Designing a nanobody against ribonuclease VapC

The target is the bacterial ribonuclease VapC: MIAIDTNVLLRYLLRDDEGQAERARRVIEGGERVLITDVVLAETVWTLAGRRYRATRADLIDLIHNLLQDANLRFEDDEVVWSALQAYRRTEADFADALIACKAEKLAAAGDELSTVYTFDDVALQLPGTAKP

The starting nanobody, numbered sequentially along its chain: QVQLQESGGGLVQAGGSLRLSCAAAGRTSGYLARGWFRQAPGKEREFVGTMNFLVDTPYYADSVKGRFIISRDNAKNTVYLQMNSLKPEDTAVYYCAAGKFPSTRPDGYDYWGQGTQVTVSS

In silico complex, binder last:
Amino acid sequence: MIAIDTNVLLRYLLRDDEGQAERARRVIEGGERVLITDVVLAETVWTLAGRRYRATRADLIDLIHNLLQDANLRFEDDEVVWSALQAYRRTEADFADALIACKAEKLAAAGDELSTVYTFDDVALQLPGTAKP
Amino acid sequence: QVQLQESGGGLVQAGGSLRLSCAAAGRTSGYLARGWFRQAPGKEREFVGTMNFLVDTPYYADSVKGRFIISRDNAKNTVYLQMNSLKPEDTAVYYCAAGKFPSTRPDGYDYWGQGTQVTVSS
Repeated sequence: MIAIDTNVLLRYLLRDDEGQAERARRVIEGGERVLITDVVLAETVWTLAGRRYRATRADLIDLIHNLLQDANLRFEDDEVVWSALQAYRRTEADFADALIACKAEKLAAAGDELSTVYTFDDVALQLPGTAKP
Repeated sequence: QVQLQESGGGLVQAGGSLRLSCAAAGRTSGYLARGWFRQAPGKEREFVGTMNFLVDTPYYADSVKGRFIISRDNAKNTVYLQMNSLKPEDTAVYYCAAGKFPSTRPDGYDYWGQGTQVTVSS
């Protein structure tokens, strides 16, 4: 199993630089399973949503769903990413905030009951289990 | 299921222009790429260009850069291939394809149209 960083994933998804896109394709499609960590996924989504690429929320939802369905891609926890995607669909929160909330819920359930995820972000308060300090 | 229908092919003189359309119907959600490919008799399908809906940006084969322009109309769920400065070498059946991600390879696309003939005379 190999892992990739945000830049490799972006070149693969965008195909906007023939040399780098082809090298990224060879790595990602080279037969080994490819790990996308939570940090890489979150950074990829906010980079595509930002001023440079301006991807729409609907297209980002489709992208994340496509990544989850790819048999060669691995995630830290597929269930956490899937739950974050559903929260992202149902609220106006950023994907990173949804991922934070869902990951906290999953990790706490392994040893202790999670009571609250604290945030100063008014939009993130749409996510289940969040509050202002 | 995605259904793709190409139109706008025909006969045109060298140096002329032609615009192809690819209308998509069915469950198109999740198909973020539209590819254009072409196939001349006795040859394998050749990549022409792809539109990446994620960033609304096209990518072209070197042989058509500067002459061909891919655009889309979201309201009509349609992608266009504007072909300018046509050469006899551009003669082929042109195919539209839909995939989850952009690709320069045919196996990167899940659904294909039936194709439209473009013939460029000298």

All structures and binding effects described here are predicted by computation; none has been measured.

1. Problem: Phe101, in the binder's CDR3, rests against the target's Leu13, Leu63, Asn66 and Leu67. If F101Y were built, would it be expected to outbind the starting design? Solution: Most likely, yes, and it becomes the reference. Tyr101 trades Leu63 for the target's Tyr12, while binder Thr104 and Arg105 settle against target Arg15 and Arg25. A ring with a polar tip may suit this partly polar patch.

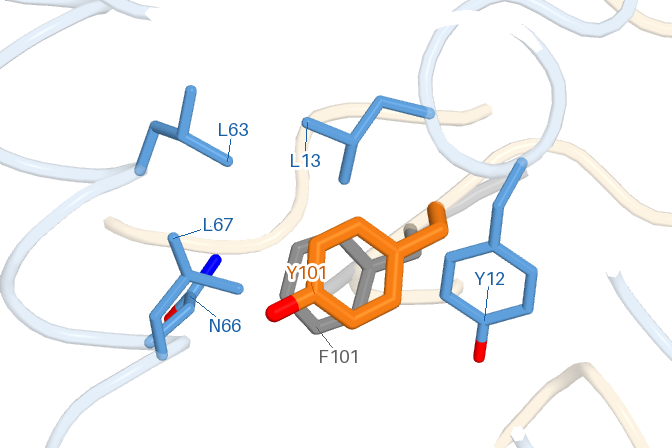
F101Y beside target Tyr12, Leu13, Leu63, Asn66 and Leu67, with the old side chain gray, the new one orange and target residues blue. These views use one predicted model apiece and draw its polar contacts as dashes; a bond that most other predictions lack is treated as absent in the text.

2. Problem: In CDR2, Leu54 nestles among the target's Leu48, Ala55, Asp59 and Leu63, and Tyr59 meets its Arg15 and hydrogen-bonds to its Glu18. CDR3's Thr104 also touches Arg15. Does L54R + Y59Q + T104E make the binder less sticky? Solution: Yes, far less, by prediction, with no reliable binding position. Putting arginine's charge among leucines is a plausible cause, though the three mutations cannot be separated.

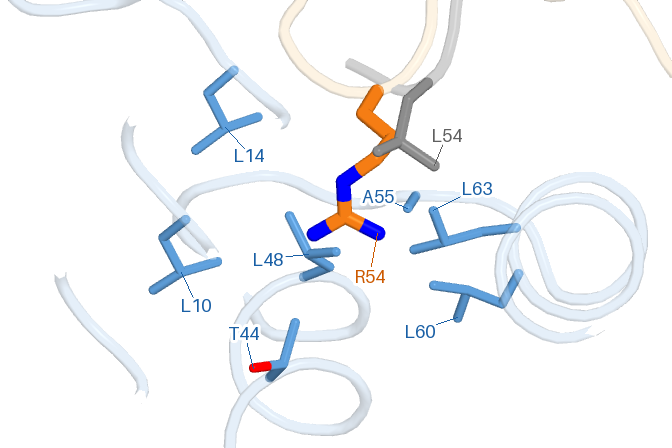
L54R laid onto the reference's pose, near target Leu48, Ala55, Leu60 and Leu63.

3. Problem: Phe53 in CDR2 only grazes the target's Asp59. Does F53K improve or worsen predicted binding? Solution: It worsens it. Lys53 forms a salt bridge with Asp59, but binder Leu32 loses that same partner. An exposed charge pair may not repay the disturbed packing.

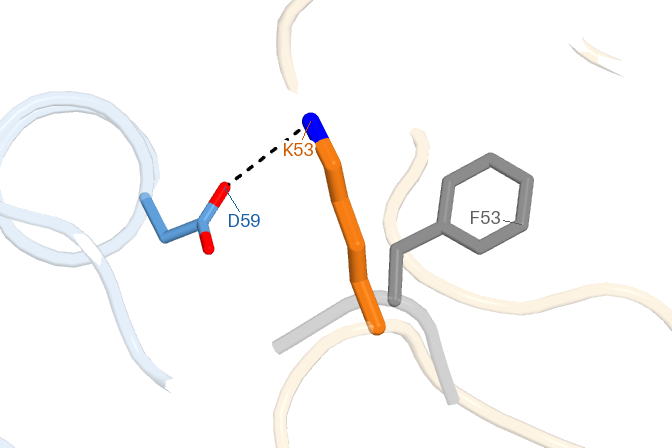
F53K with target Asp59.

4. Problem: Binder Tyr59 meets the target's Arg15 and Glu18, Tyr101 its Tyr12, Leu13, Asn66 and Leu67, and Arg105 its like-charged Arg25. Would Y59N + Y101E + R105D beat the reference? Solution: Probably not; it is predicted to fall far short, with no dependable placement on the target. Swapping an aromatic ring for a charge beside leucines may be the costliest part.

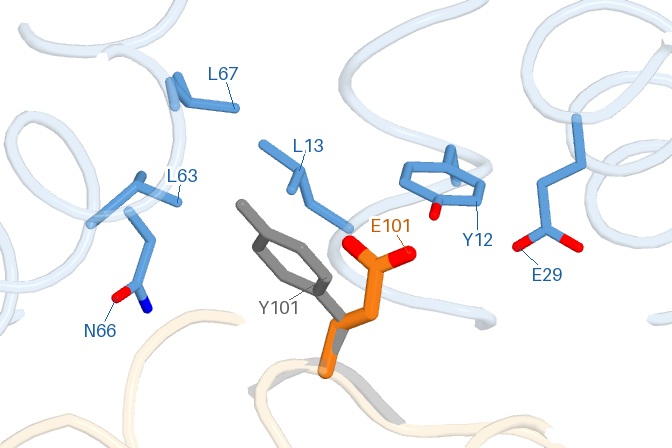
Y101E laid onto the reference's pose, near target Tyr12, Leu13, Asn66 and Leu67.

5. Problem: Binder Pro58 has no lasting contact, Thr104 touches the target's Arg15, and Arg105 crowds its Arg25. Does P58A + T104P + R105Y make the binder less sticky? Solution: No, it is predicted to be stickier, and becomes the reference. Ala58 stays clear, Pro104 keeps Arg15, and Tyr105 lies against the target's Arg25 and Glu22, hydrogen-bonding to the latter. Relieved repulsion and a stiffer loop could both contribute.

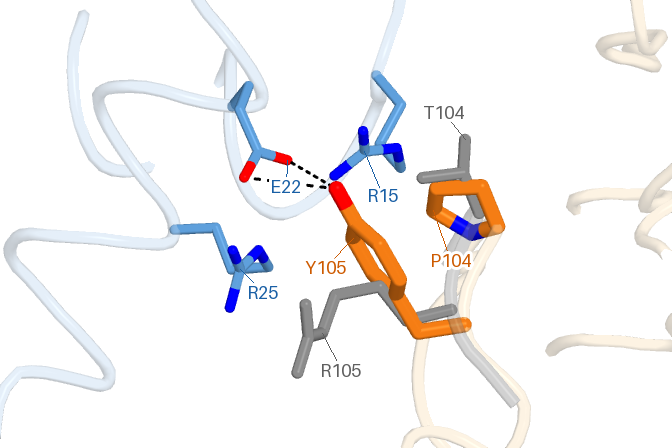
R105Y and T104P with target Arg15, Glu22 and Arg25.

6. Problem: Leu32 in CDR1 covers the target's Asp59, Asp62 and Leu63, while Tyr105 holds its Glu22 and Arg25. Does L32S + Y105W improve or worsen predicted binding? Solution: It worsens it greatly. Ser32 makes no lasting contact, Trp105 keeps only Arg25, and binder Leu54 leaves target Leu48 and Leu63. Lost nonpolar packing and the missing tyrosine hydroxyl may both matter.

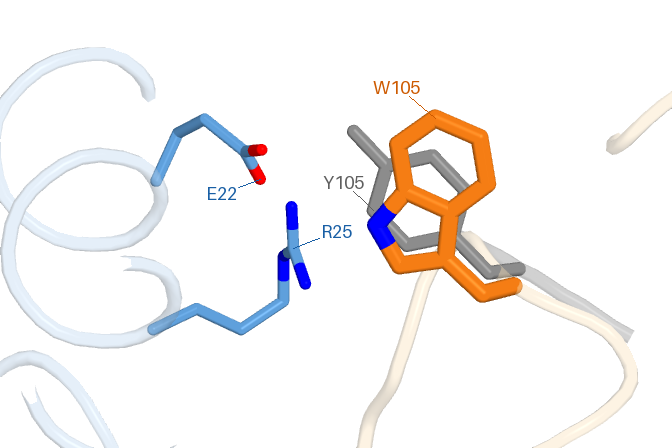
Y105W with target Glu22 and Arg25.

7. Problem: Binder Phe53 just skims the target's Asp59. Would F53W outdo the reference? Solution: Probably not; its computed binding is weaker. Trp53 still only brushes Asp59, and binder Leu54 loses target Leu63, so the larger ring seems to unsettle its neighbor for no gain.

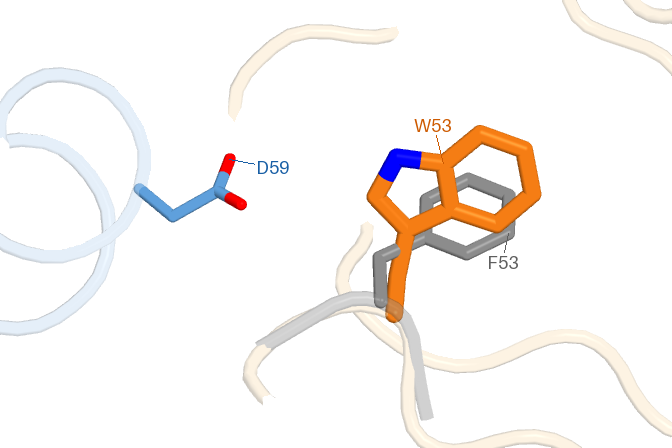
F53W with target Asp59.

8. Problem: The backbone of CDR1's Gly30 hydrogen-bonds to the target's Asp62 and Asn66, and CDR2's Asn52 bonds to the backbone of its Leu13. Leu54 sits among its Leu48, Ala55, Asp59 and Leu63. Is the binder less sticky with G30L + N52G + L54Y? Solution: Yes, much less in the prediction, which finds no convincing docked arrangement. Glycine cannot make Asn52's side-chain bond, and tyrosine may overfill Leu54's space, but neither is tested alone.

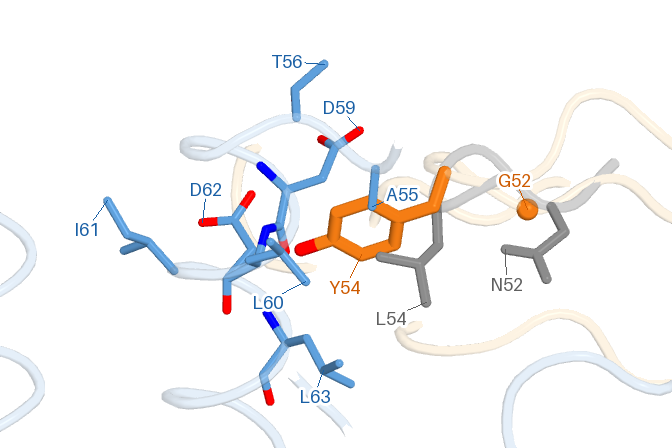
L54Y and N52G laid onto the reference's pose, near target Ala55, Asp59, Leu60 and Leu63.

9. Problem: Binder Leu32 spans the target's Asp59, Asp62 and Leu63. Does L32V help or hurt predicted binding? Solution: It hurts a great deal. Val32 scarcely reaches Asp59, and binder Leu54 again loses target Leu63. Valine is just one carbon smaller, suggesting that leucine's reach matters and that the two binder leucines support each other.

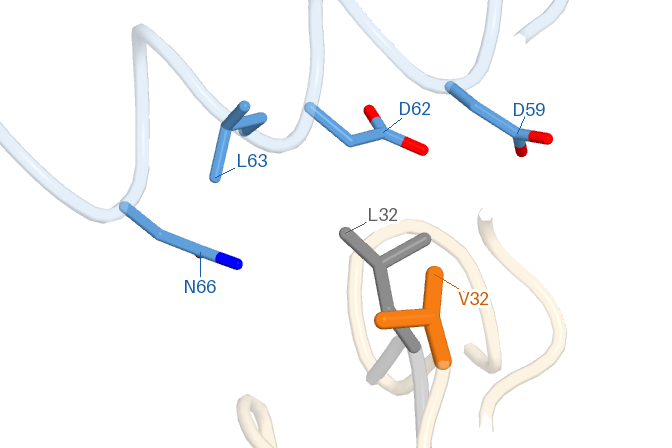
L32V with target Asp59, Asp62, Leu63 and Asn66.

10. Problem: Binder Phe53 has only its glancing contact with target Asp59. Would F53Y bind better than the reference? Solution: Probably not; they are predicted to be about even, and the reference stays. The contact remains faint, and the added hydroxyl apparently finds no partner.

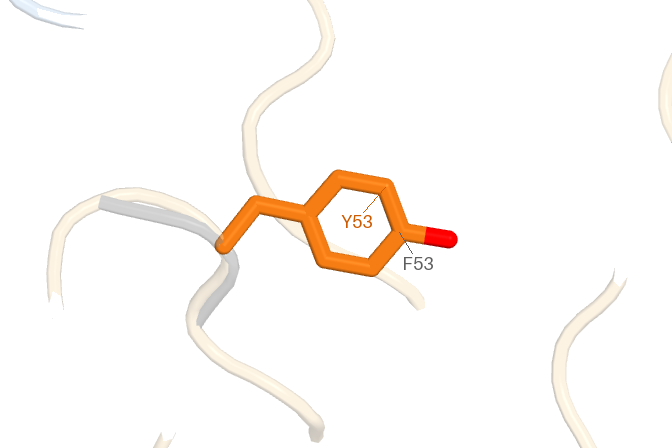
F53Y, with no target residue close enough to draw.

11. Problem: Binder Tyr59 touches and hydrogen-bonds to the target's Glu18, and CDR3's Pro102 leans on its Leu13 and Arg15. Does Y59N + P102A make the binder less sticky? Solution: No, it is modelled as stickier and becomes the reference. Asn59 only brushes the target's Leu14 and Arg15, Ala102 hardly reaches Arg15, and binder Leu54 loses target Ala55. These thinner contacts do not explain the gain.

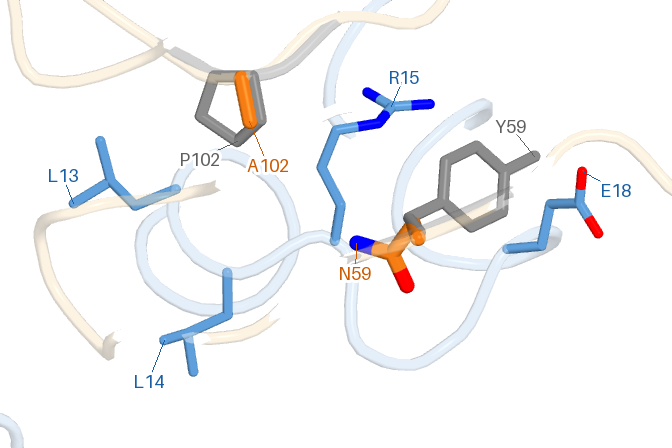
Y59N and P102A with target Leu13, Leu14, Arg15 and Glu18.

12. Problem: Binder Leu32 and Leu54 share the target's Asp59 and Leu63, with Leu32 also touching its Asp62 and Leu54 its Leu48. Does L32F + L54F improve or worsen predicted binding? Solution: It worsens it sharply. Phe32 keeps its partners, but Phe54 exchanges Leu48 and Leu63 for the target's Leu14 and Ala55, and binder Tyr101 loses target Asn66. Two rings are probably too bulky to seat as the leucines do.

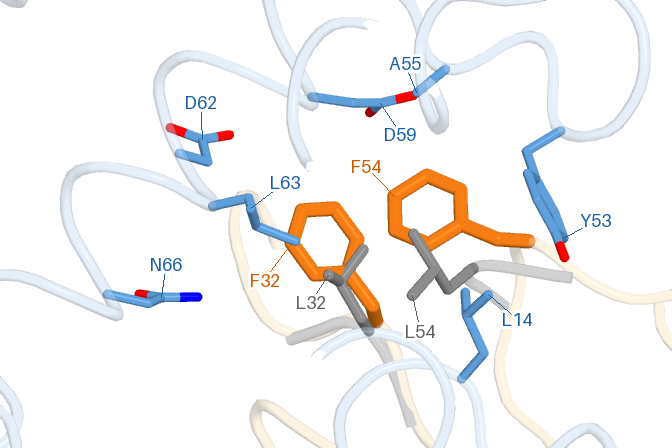
L54F and L32F, with the old binder laid onto the new pose, near target Leu14, Ala55, Asp59 and Leu63.

13. Problem: CDR1's Ala33 has no lasting contact, Asn59 skims the target's Leu14 and Arg15, and Tyr101 meets its Tyr12, Leu13, Asn66 and Leu67. Would A33G + N59Y + Y101F beat the reference? Solution: Probably not; predicted binding drops steeply. Tyr59 touches target Arg15 and Glu18, Phe101 trades Tyr12 and Leu67 for target Leu63, and binder Tyr105 no longer rests against target Glu22. Undoing earlier mutations probably costs something, and Gly33, still out of contact, may loosen its loop.

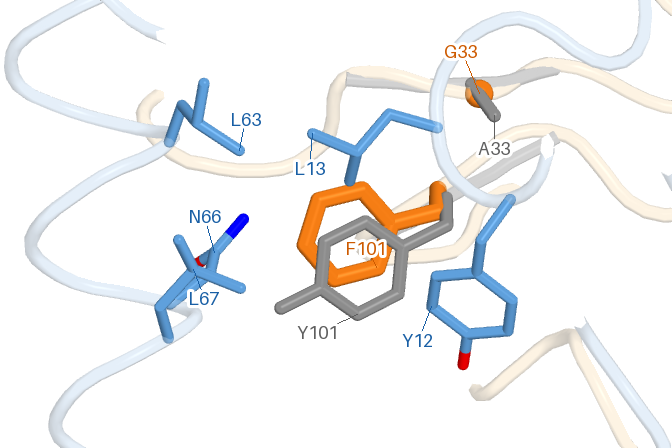
Y101F and A33G with target Tyr12, Leu13, Leu63, Asn66 and Leu67.

14. Problem: Ser103 in CDR3 lightly touches the target's Arg15. Is the binder less sticky with S103A? Solution: Yes, according to the prediction. Ala103 has no lasting contact, and binder Tyr105 abandons target Glu22 to hydrogen-bond with target Glu29. A new salt bridge from binder Lys65 to target Glu18 does not compensate. The serine may help shape the loop.

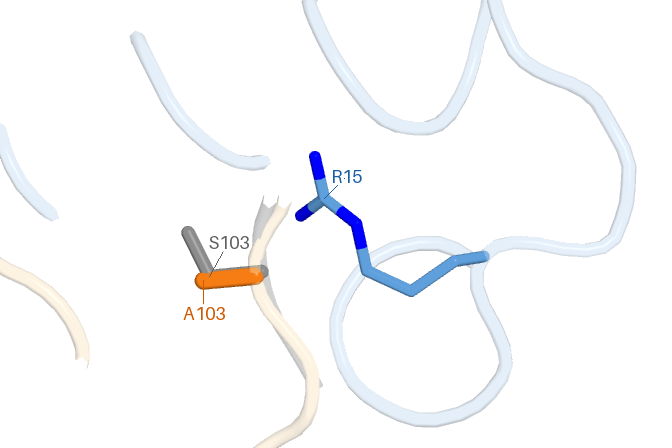
S103A with target Arg15.

15. Problem: Binder Gly30 hydrogen-bonds through its backbone to the target's Asp62 and Asn66. Does G30Y improve or worsen predicted binding? Solution: Neither; it looks neutral and is not kept. Both bonds survive, and the ring adds contact with Asp62 and the target's His65. The backbone seems to do the useful work.

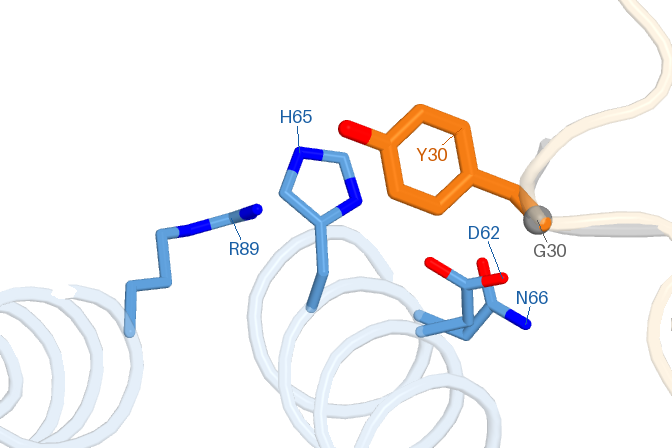
G30Y with target Asp62, His65, Asn66 and Arg89.

16. Problem: Gly30 still offers only those backbone bonds to target Asp62 and Asn66. Would G30P beat the reference? Solution: Probably not; the two are predicted to be level, so the reference stands. Proline lacks a backbone NH and keeps only the Asn66 bond. It lies against the target's Asp62, His65 and Asn66, while binder Ser29 bonds to Asp62, perhaps offsetting the loss.

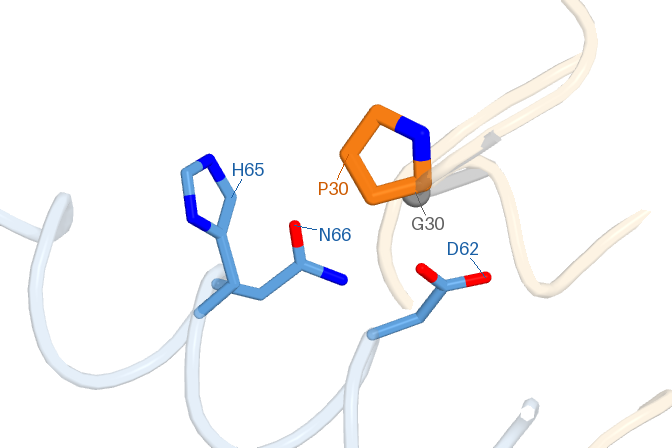
G30P with target Asp62, His65 and Asn66.

The best overall is design 11, carrying P58A + Y59N + F101Y + P102A + T104P + R105Y. It is predicted to bind far better than the start, with a confidently modelled interface: QVQLQESGGGLVQAGGSLRLSCAAAGRTSGYLARGWFRQAPGKEREFVGTMNFLVDTANYADSVKGRFIISRDNAKNTVYLQMNSLKPEDTAVYYCAAGKYASPYPDGYDYWGQGTQVTVSS

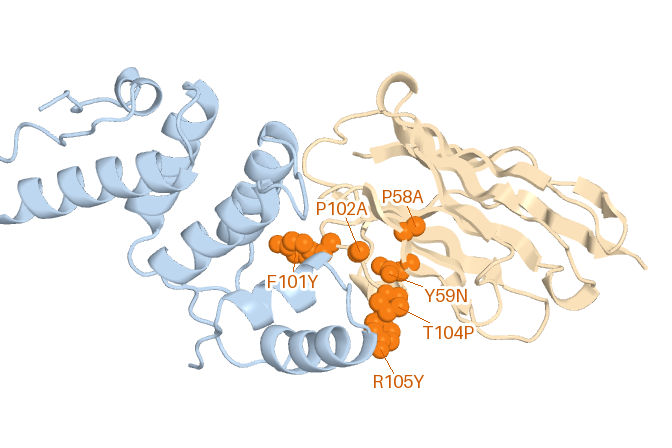
The final complex, with the target pale blue, the binder pale orange and side chains that differ from the start as orange spheres.

So what does VapC want? The predictions favor leucines at binder positions 32 and 54, around the target's Leu63, and tyrosine at 101, against its Tyr12, Leu13, Asn66 and Leu67. They also favor Tyr105 across its Glu22 and Arg25, apparently supported by Ser103, though Tyr105, Ala58 and Pro104 are favored only as a group, and Asn59 and Ala102 as a pair. The binder's Asn52 bond to the target's backbone is worth keeping. Position 30 works through its backbone and accepts glycine, tyrosine or proline, while 53 suits phenylalanine or tyrosine.

The predictions argue against shortening Leu32, enlarging both leucines, or placing lysine or tryptophan at 53. Charges at 54 or 101 look risky too, although they appear only alongside other mutations. Throughout, the fit of the central nonpolar side chains seems to count for more than extra contacts or salt bridges.